Mutating a minibinder against a bacterial iron-containing alcohol dehydrogenase

The target is a bacterial iron-containing alcohol dehydrogenase, possibly a single domain of the enzyme. The site is a largely hydrophobic surface formed by several helices and adjoining loops, with charged residues around it.

Target sequence: MPTGGDAQVREAMMLAATQADIAFSNSSVALVHGVSRPIGAHFHIAHGLSNAMLFPAVTAFSVHAAPGRYADCARALGAAAITDGDTAAADKLVDALGSLCRDLAVPTPHDYGIDQDEWNCLTPIMAEQALASGSPANNPVVPTADEILELYSRIYA

The binder has 66 residues in three helices. Starting sequence: SNLTPEEKAAVRLRFKLYGLMYYMNLQAIEEDPDDEGAKEAAEQYMELFKQLIKDHPEEFEAFMNQ

This is the structural model for those sequences.
Amino acid sequence: MPTGGDAQVREAMMLAATQADIAFSNSSVALVHGVSRPIGAHFHIAHGLSNAMLFPAVTAFSVHAAPGRYADCARALGAAAITDGDTAAADKLVDALGSLCRDLAVPTPHDYGIDQDEWNCLTPIMAEQALASGSPANNPVVPTADEILELYSRIYA
Amino acid sequence: SNLTPEEKAAVRLRFKLYGLMYYMNLQAIEEDPDDEGAKEAAEQYMELFKQLIKDHPEEFEAFMNQ
Repeated sequence: MPTGGDAQVREAMMLAATQADIAFSNSSVALVHGVSRPIGAHFHIAHGLSNAMLFPAVTAFSVHAAPGRYADCARALGAAAITDGDTAAADKLVDALGSLCRDLAVPTPHDYGIDQDEWNCLTPIMAEQALASGSPANNPVVPTADEILELYSRIYA
Repeated sequence: SNLTPEEKAAVRLRFKLYGLMYYMNLQAIEEDPDDEGAKEAAEQYMELFKQLIKDHPEEFEAFMNQ
């Protein structure tokens, strides 16, 4: 029962999170949060797992609206070289997130065992729930419900 | 160390991403203290971060001293 509560580890994690937040400009991760919550609510998936399932796709969606900002993020995180052009750098950020998910064996919703018919049935209401949460409004582009539905469809398999 | 410069960069990126994912879940808990999924996720990213420190202590030292 002892917590693994190491104050030094928590401080290191907050430092790491601060550096990543500076690179992502805080608002860039709010959409991941908002679209992740309905997955947990309907399918009882741990929030961190559903965040990981969504992070590459949400970032790819957001890159289209703010390619220079995400290119700067990629360079600051170390996913791209300083000499990369904006398009290449932003693409490398998306690739790095996808590669990290593959290295950590993050399953798709399909691989996790979610039935396709159940997923397709629930994702329209999940898209509405994600928008109602208010978190998507902080993203560089505010997605429509149809765009969120497309994100859910893309990550399924 | 046996790591190439590319492998060192990948380890540094992992520290940052695990920290970000942990922090995202702490923010979720602040917004909804009853979000048990976010509490479990924060614990999972804490354990991944600890394992990364254990596997790469020199890179952790460098990360903390930058």

All structures and outcomes here are computational predictions from a structural model, plausible but not measured by experiment. Each mutant is compared with the parent sequence, meaning the best design up to that point.

The first mutant is A38D, in the binder's second helix, where Ala38 only grazes target His47. It scores above the starting design. Asp38 packs against target Ala46 and His47 and hydrogen-bonds to the backbone of Gly48. A short carboxylate is well suited to accepting bonds from backbone amides, and it probably anchors this part of the binder. A38D joins the parent sequence.

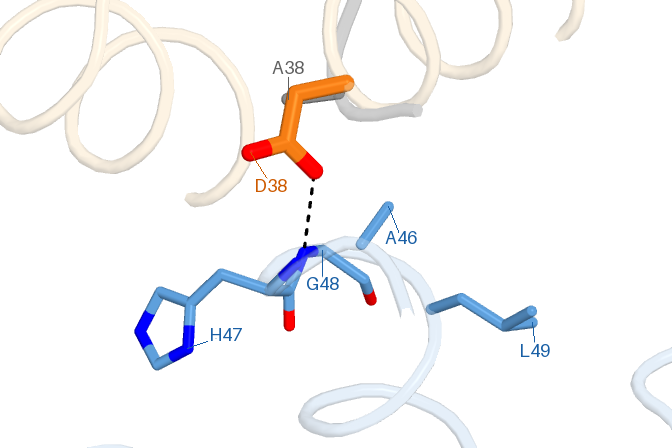
A38D beside target Ala46, His47 and Gly48, with the old binder laid onto the new pose, the old side chain gray, the new one orange and target residues blue. Throughout, dashed lines are the polar contacts of just the one model drawn; the discussion ignores those that don't recur across predictions.

Next come G19E and N25F together, in the first helix. Gly19 lies lightly against target Met13, Ala16 and Ala17, and Asn25 brushes target Gly48. The mutant scores far below the parent, and the model cannot place it on the target with confidence. Both mutations add bulk where there may be little room, and the glutamate would bring charge to a nonpolar patch, but either could be responsible.

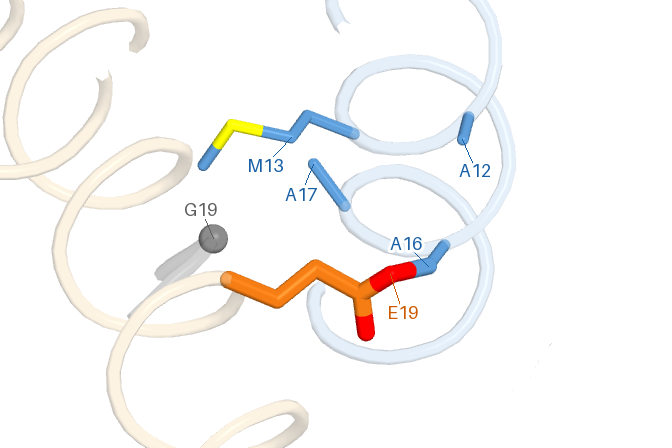
G19E with target Ala12, Met13, Ala16 and Ala17.

Q27E and G37A change two binder residues that make only faint contact, with target His33 and Ala46 respectively. The ranking is essentially unchanged. Glu27 stays as distant as the glutamine, while Ala37 packs on Ala46, a contact that brings the pair no evident benefit. The parent is kept.

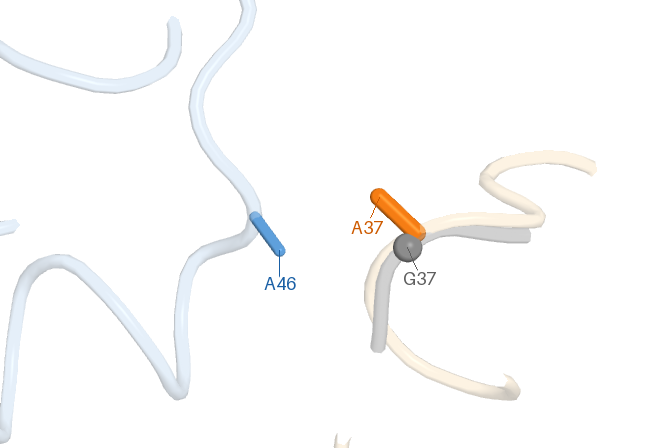
G37A with target Ala46.

The next mutant combines L13V and N25A. Binder Leu13 rests on target Leu77 and Ala79, and Asn25 still just reaches target Gly48. The pair is predicted to stabilize the complex. Val13 keeps the leucine's partners and adds Gly78, and Ala25 has no lasting contact. Binder Tyr22 and Tyr23 now reach target Met14, although Tyr18 leaves target Leu104. Smaller side chains may let the first helix settle differently, but their separate shares are unknown. Both are carried forward.

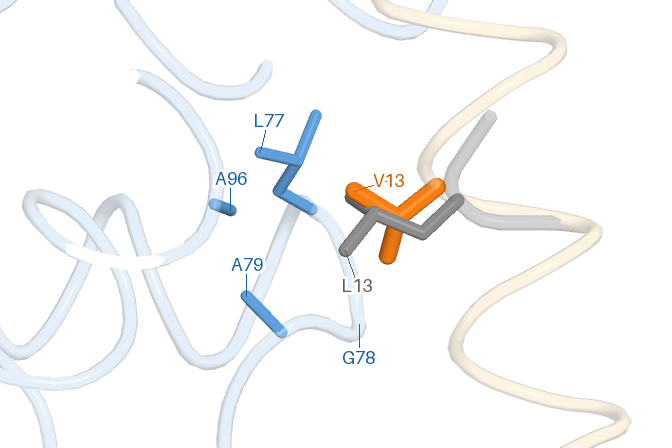
L13V with target Leu77, Gly78, Ala79 and Ala96.

L48A shortens a leucine in the binder's second helix that packs on target Leu104. This mutant ranks far better than the parent. Ala48 hardly meets Leu104, but binder Tyr18 returns to it, giving up a hydrogen bond to target Asp103. Binder Met21 gains target Asn51, and Tyr45 hydrogen-bonds to the backbone of target Gly48. The leucine probably took up room that its neighbors use to better effect. The parent sequence now carries A38D, L13V, N25A and L48A.

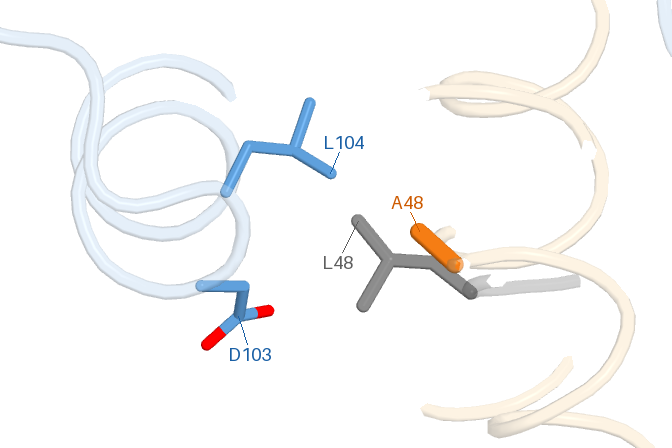
L48A with target Asp103 and Leu104.

R14M and F49R are tried together. Binder Arg14 forms a salt bridge with target Asp103, and Phe49 lies on target Ala12 and Met13. The mutations are predicted to destabilize the complex severely, and no reliable binding pose emerges. One removes a charge pair and the other puts a charge on a hydrophobic surface, so either or both could explain the loss.

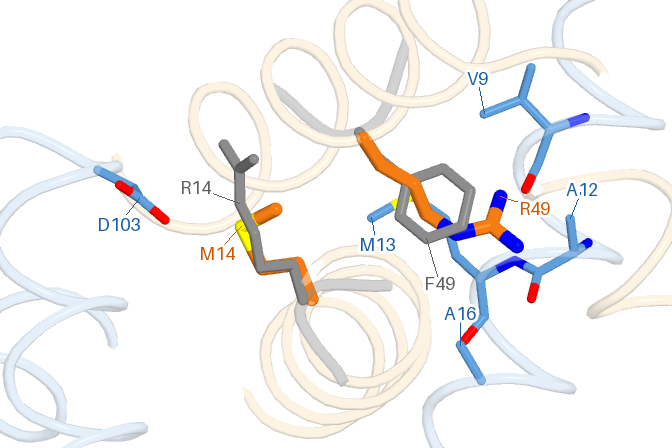
F49R and R14M, laid onto the parent's pose, with target Ala12, Met13 and Asp103.

Y18M and L20H both fall in the first helix. Binder Tyr18 covers target Leu100, Asp103 and Leu104, while Leu20 sits against target Ala20, Phe24 and Phe55. The result ranks far worse. Met18 retains only Leu100. His20 keeps the leucine's partners, but it sets a polar ring among nonpolar side chains. Lost coverage and buried polarity are both plausible causes, and this mutant cannot separate them.

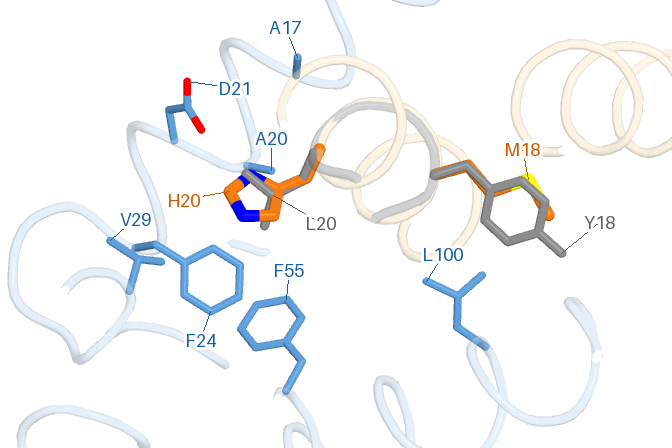
L20H and Y18M with target Ala20, Phe24, Phe55 and Leu100.

K16T replaces a binder lysine that packs on target Gln19 and Leu77 and hydrogen-bonds to the Leu77 backbone. It scores below the parent. Thr16 touches Gln19, Ala20 and Leu77 without making that bond, and binder Val13 loses its contact with Leu77. A short side chain branched at the beta carbon probably fills this space less well, and it is also less suited to a helix.

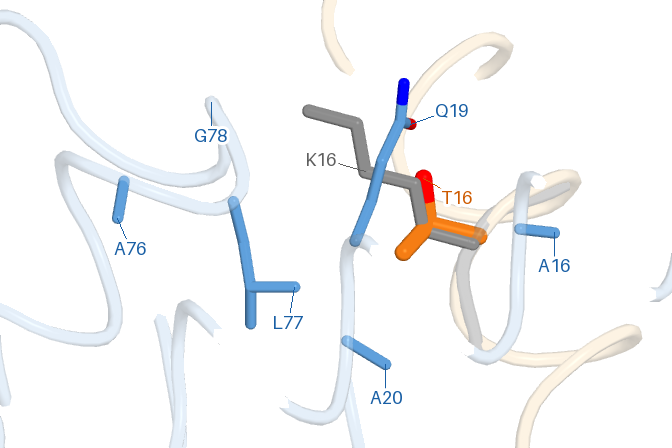
K16T with target Gln19, Ala20 and Leu77.

The next pair is D38A and F63L. Binder Asp38 packs on target Ala46 and His47 and, in this parent, bonds to the backbones of both His47 and Gly48. Phe63, in the third helix, covers target Leu15, Ala16 and Gln19. The mutant ranks worse. Ala38 only skims Ala46, and Leu63 only skims Ala16 and Gln19. Two separate patches loosen at once, and either may account for the drop.

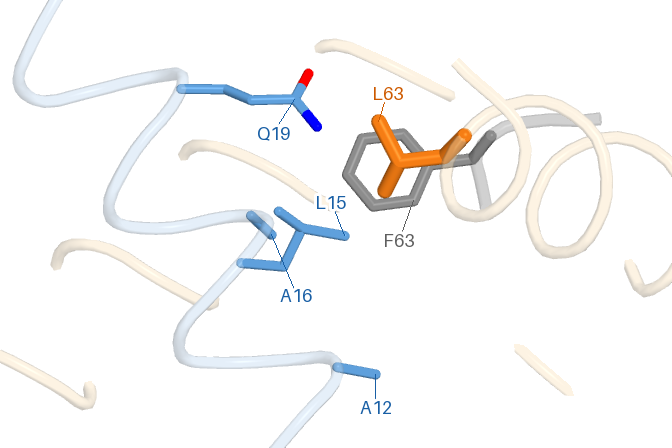
F63L with target Leu15, Ala16 and Gln19.

K50W changes a binder lysine that pairs with target Asp6 and packs on Val9. It scores about level with the parent, which stays in place. Trp50 keeps the Val9 contact but cannot form the salt bridge. That charge pair may be worth little, or the larger ring may make up for it.

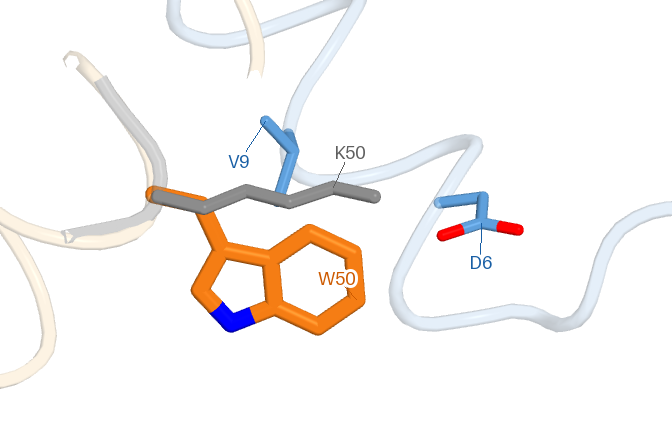
K50W with target Asp6 and Val9.

D38E lengthens the binder aspartate that holds the backbone of target His47 and Gly48. The mutation is predicted to destabilize the complex. Glu38 makes the same packing contacts and hydrogen bonds, so its own contacts do not explain the result. Elsewhere, binder Met21, Tyr22 and Tyr45 lose packing on target Asn51, Met14 and Gly48 respectively. The extra methylene may shift the binder a little or cost more flexibility on binding.

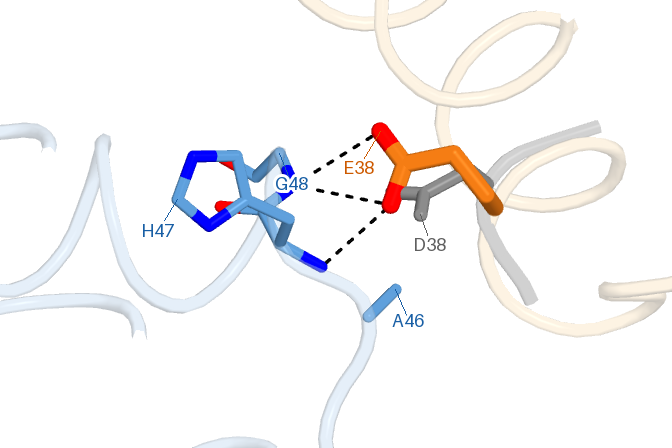
D38E with target Ala46, His47 and Gly48.

Y22F and E31D alter a binder tyrosine lying on target Met13 and Met14 and a glutamate paired with target Arg37. The mutant ranks neither better nor worse, and is not adopted. Phe22 keeps both methionines and adds target Arg10, while the shorter Asp31 loses the salt bridge. The hydroxyl and the charge pair both look dispensable, unless a gain at one position hides a loss at the other.

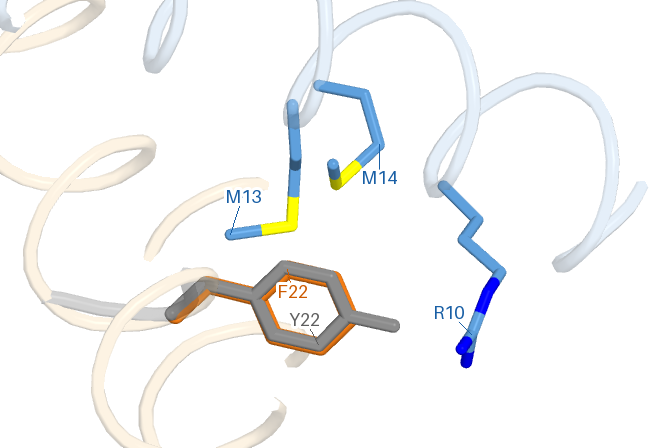
Y22F with target Arg10, Met13 and Met14.

A41K puts a long side chain where binder Ala41 just brushes target Gly48. Predicted stability stays much the same, and so the parent remains. Lys41 packs on target Leu49 and binder Tyr18 regains its bond to target Asp103, while Met21 loses target Asn51 and Tyr45 no longer packs on target Gly48. The position seems to have room, but the exchange yields no net gain.

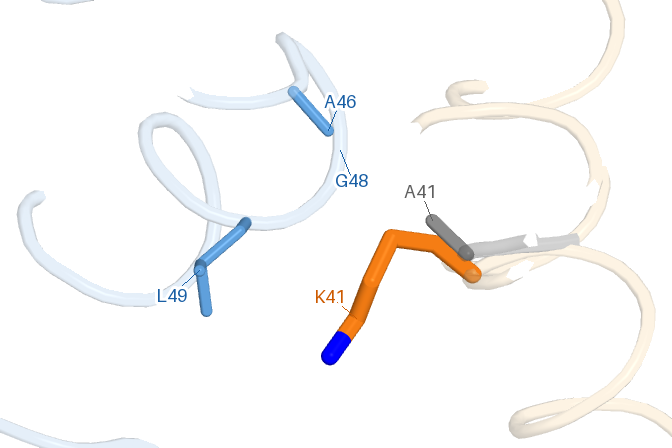
A41K with target Ala46, Gly48 and Leu49.

D38A is now tried alone, removing the binder carboxylate that bonds to the backbone of target His47 and Gly48. It scores below the parent. Ala38 keeps only a faint contact with target Ala46. This supports the aspartate as an anchor, and shows that the earlier pairing with F63L could have ranked worse without any harm from the leucine.

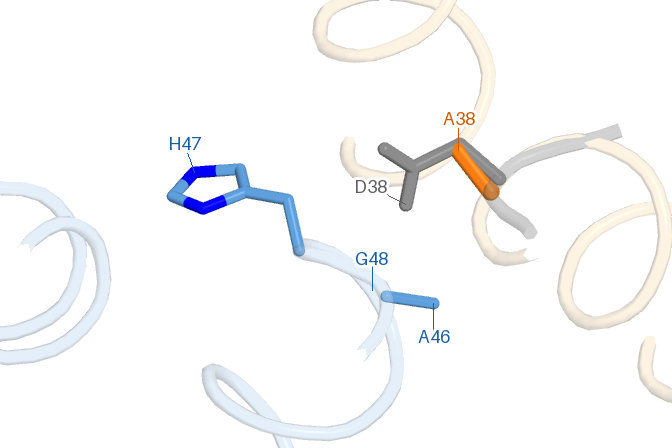
D38A with target Ala46, His47 and Gly48.

R14N and L17I change the binder's salt-bridge partner for target Asp103 and a leucine nestled among target Leu77, Ala96, Leu97 and Leu100. Together they score far below the parent. Asn14 packs on Leu100 with no salt bridge, and Ile17 loses Ala96. Binder Tyr18, Met21 and Tyr23 also shed contacts. Both mutants lacking Arg14 fare very poorly, which suggests that it matters, though each carries a second mutation.

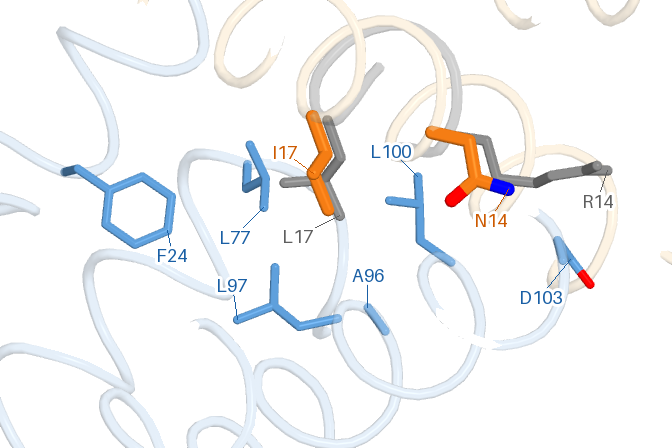
L17I and R14N with target Leu77, Ala96, Leu97, Leu100 and Asp103.

Q66M changes the binder's C-terminal residue, which hydrogen-bonds to target Gln19. The ranking holds steady and the parent is retained. Met66 finds no persistent partner on the target. A hydrogen bond at a mobile chain end probably contributes little.

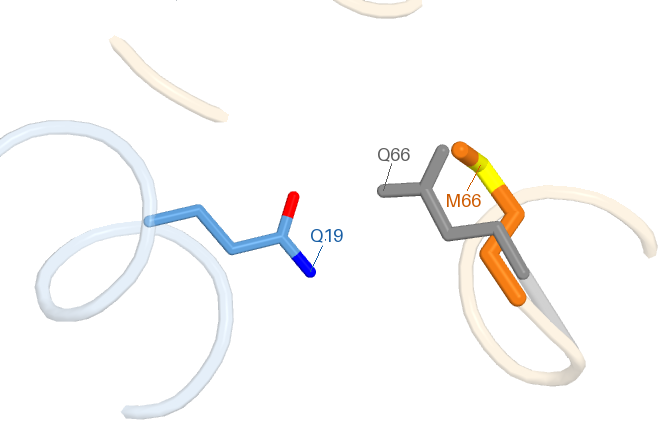
Q66M with target Gln19.

L20I is paired with Y22F. Binder Leu20 packs on target Ala20, Phe24 and Phe55, and Tyr22 on target Met13 and Met14. This combination ranks worse. Phe22 keeps both methionines, whereas Ile20 no longer reaches Phe55. Since Y22F was tolerated alongside E31D, the isoleucine's different branching is the likelier cause, although it is not tested alone.

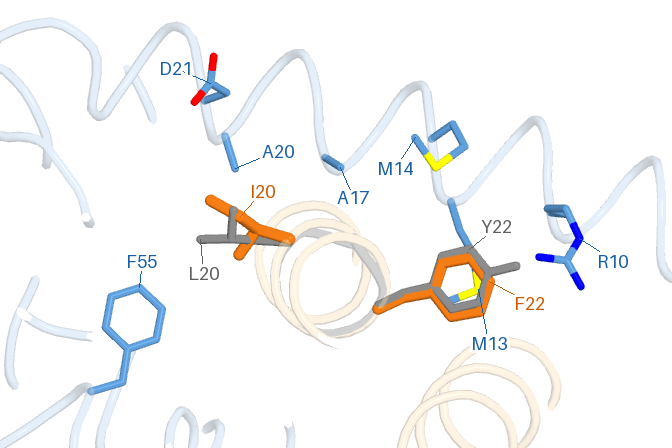
L20I and Y22F with target Met13, Met14, Ala20 and Phe55.

K16L returns to the binder lysine that lies on target Gln19 and Leu77 and bonds to the Leu77 backbone. The mutant scores on a par with the parent and does not replace it. Leu16 packs on target Ala16, Gln19 and Leu77, while binder Arg12 now hydrogen-bonds to Gln19 and the Leu77 backbone. Set beside K16T, this suggests that the position needs nonpolar reach more than charge, at least when a neighbor can take over the hydrogen bond.

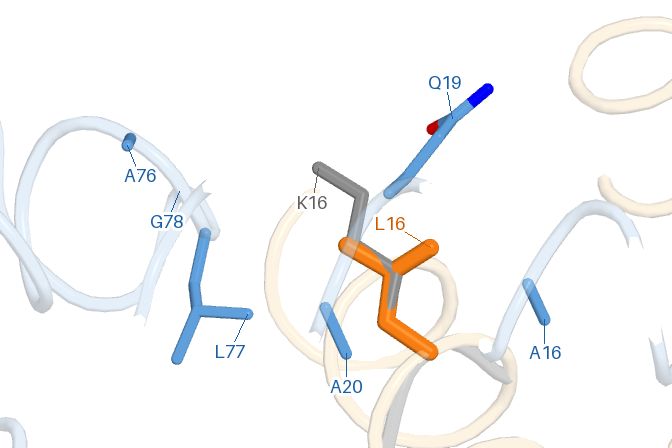
K16L with target Ala16, Gln19 and Leu77.

The best design overall is the parent carrying L13V, N25A, A38D and L48A. It ranks far better than the start, and its interface is predicted with confidence.

Final sequence: SNLTPEEKAAVRVRFKLYGLMYYMALQAIEEDPDDEGDKEAAEQYMEAFKQLIKDHPEEFEAFMNQ

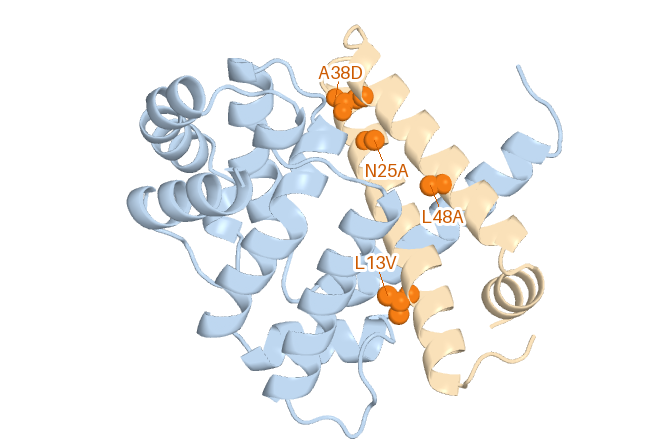
The final complex, with the target pale blue, the binder pale orange and the side chains that differ from the start as orange spheres.

The predictions favor a binder whose first helix lays closely fitted hydrophobic side chains across the site. Binder Leu17 sits among target Leu77, Leu97 and Leu100, Tyr18 covers target Leu100 and Leu104, and Leu20 and Met21 meet target Phe55. Binder positions 22, 49 and 63 place aromatic rings on the target helix running from Ala12 to Gln19, and position 16 suits lysine or leucine. Among polar contacts, the best supported is binder Asp38 on the backbone of target His47 and Gly48, where both alanine and glutamate rank worse. Binder Arg14 opposite target Asp103 also looks worth keeping, while the polar contacts of binder Glu31, Lys50 and Gln66 seem replaceable.

The model also favors leaving room, most clearly with alanine at binder position 48, and with valine at 13 and alanine at 25 as a pair. Threonine at 16 is best avoided. On the weaker evidence of double mutants, so are bulk at 19 and 25, charge or polarity at 19, 20 and 49, methionine at 18, and isoleucine in place of the leucines at 17 and 20.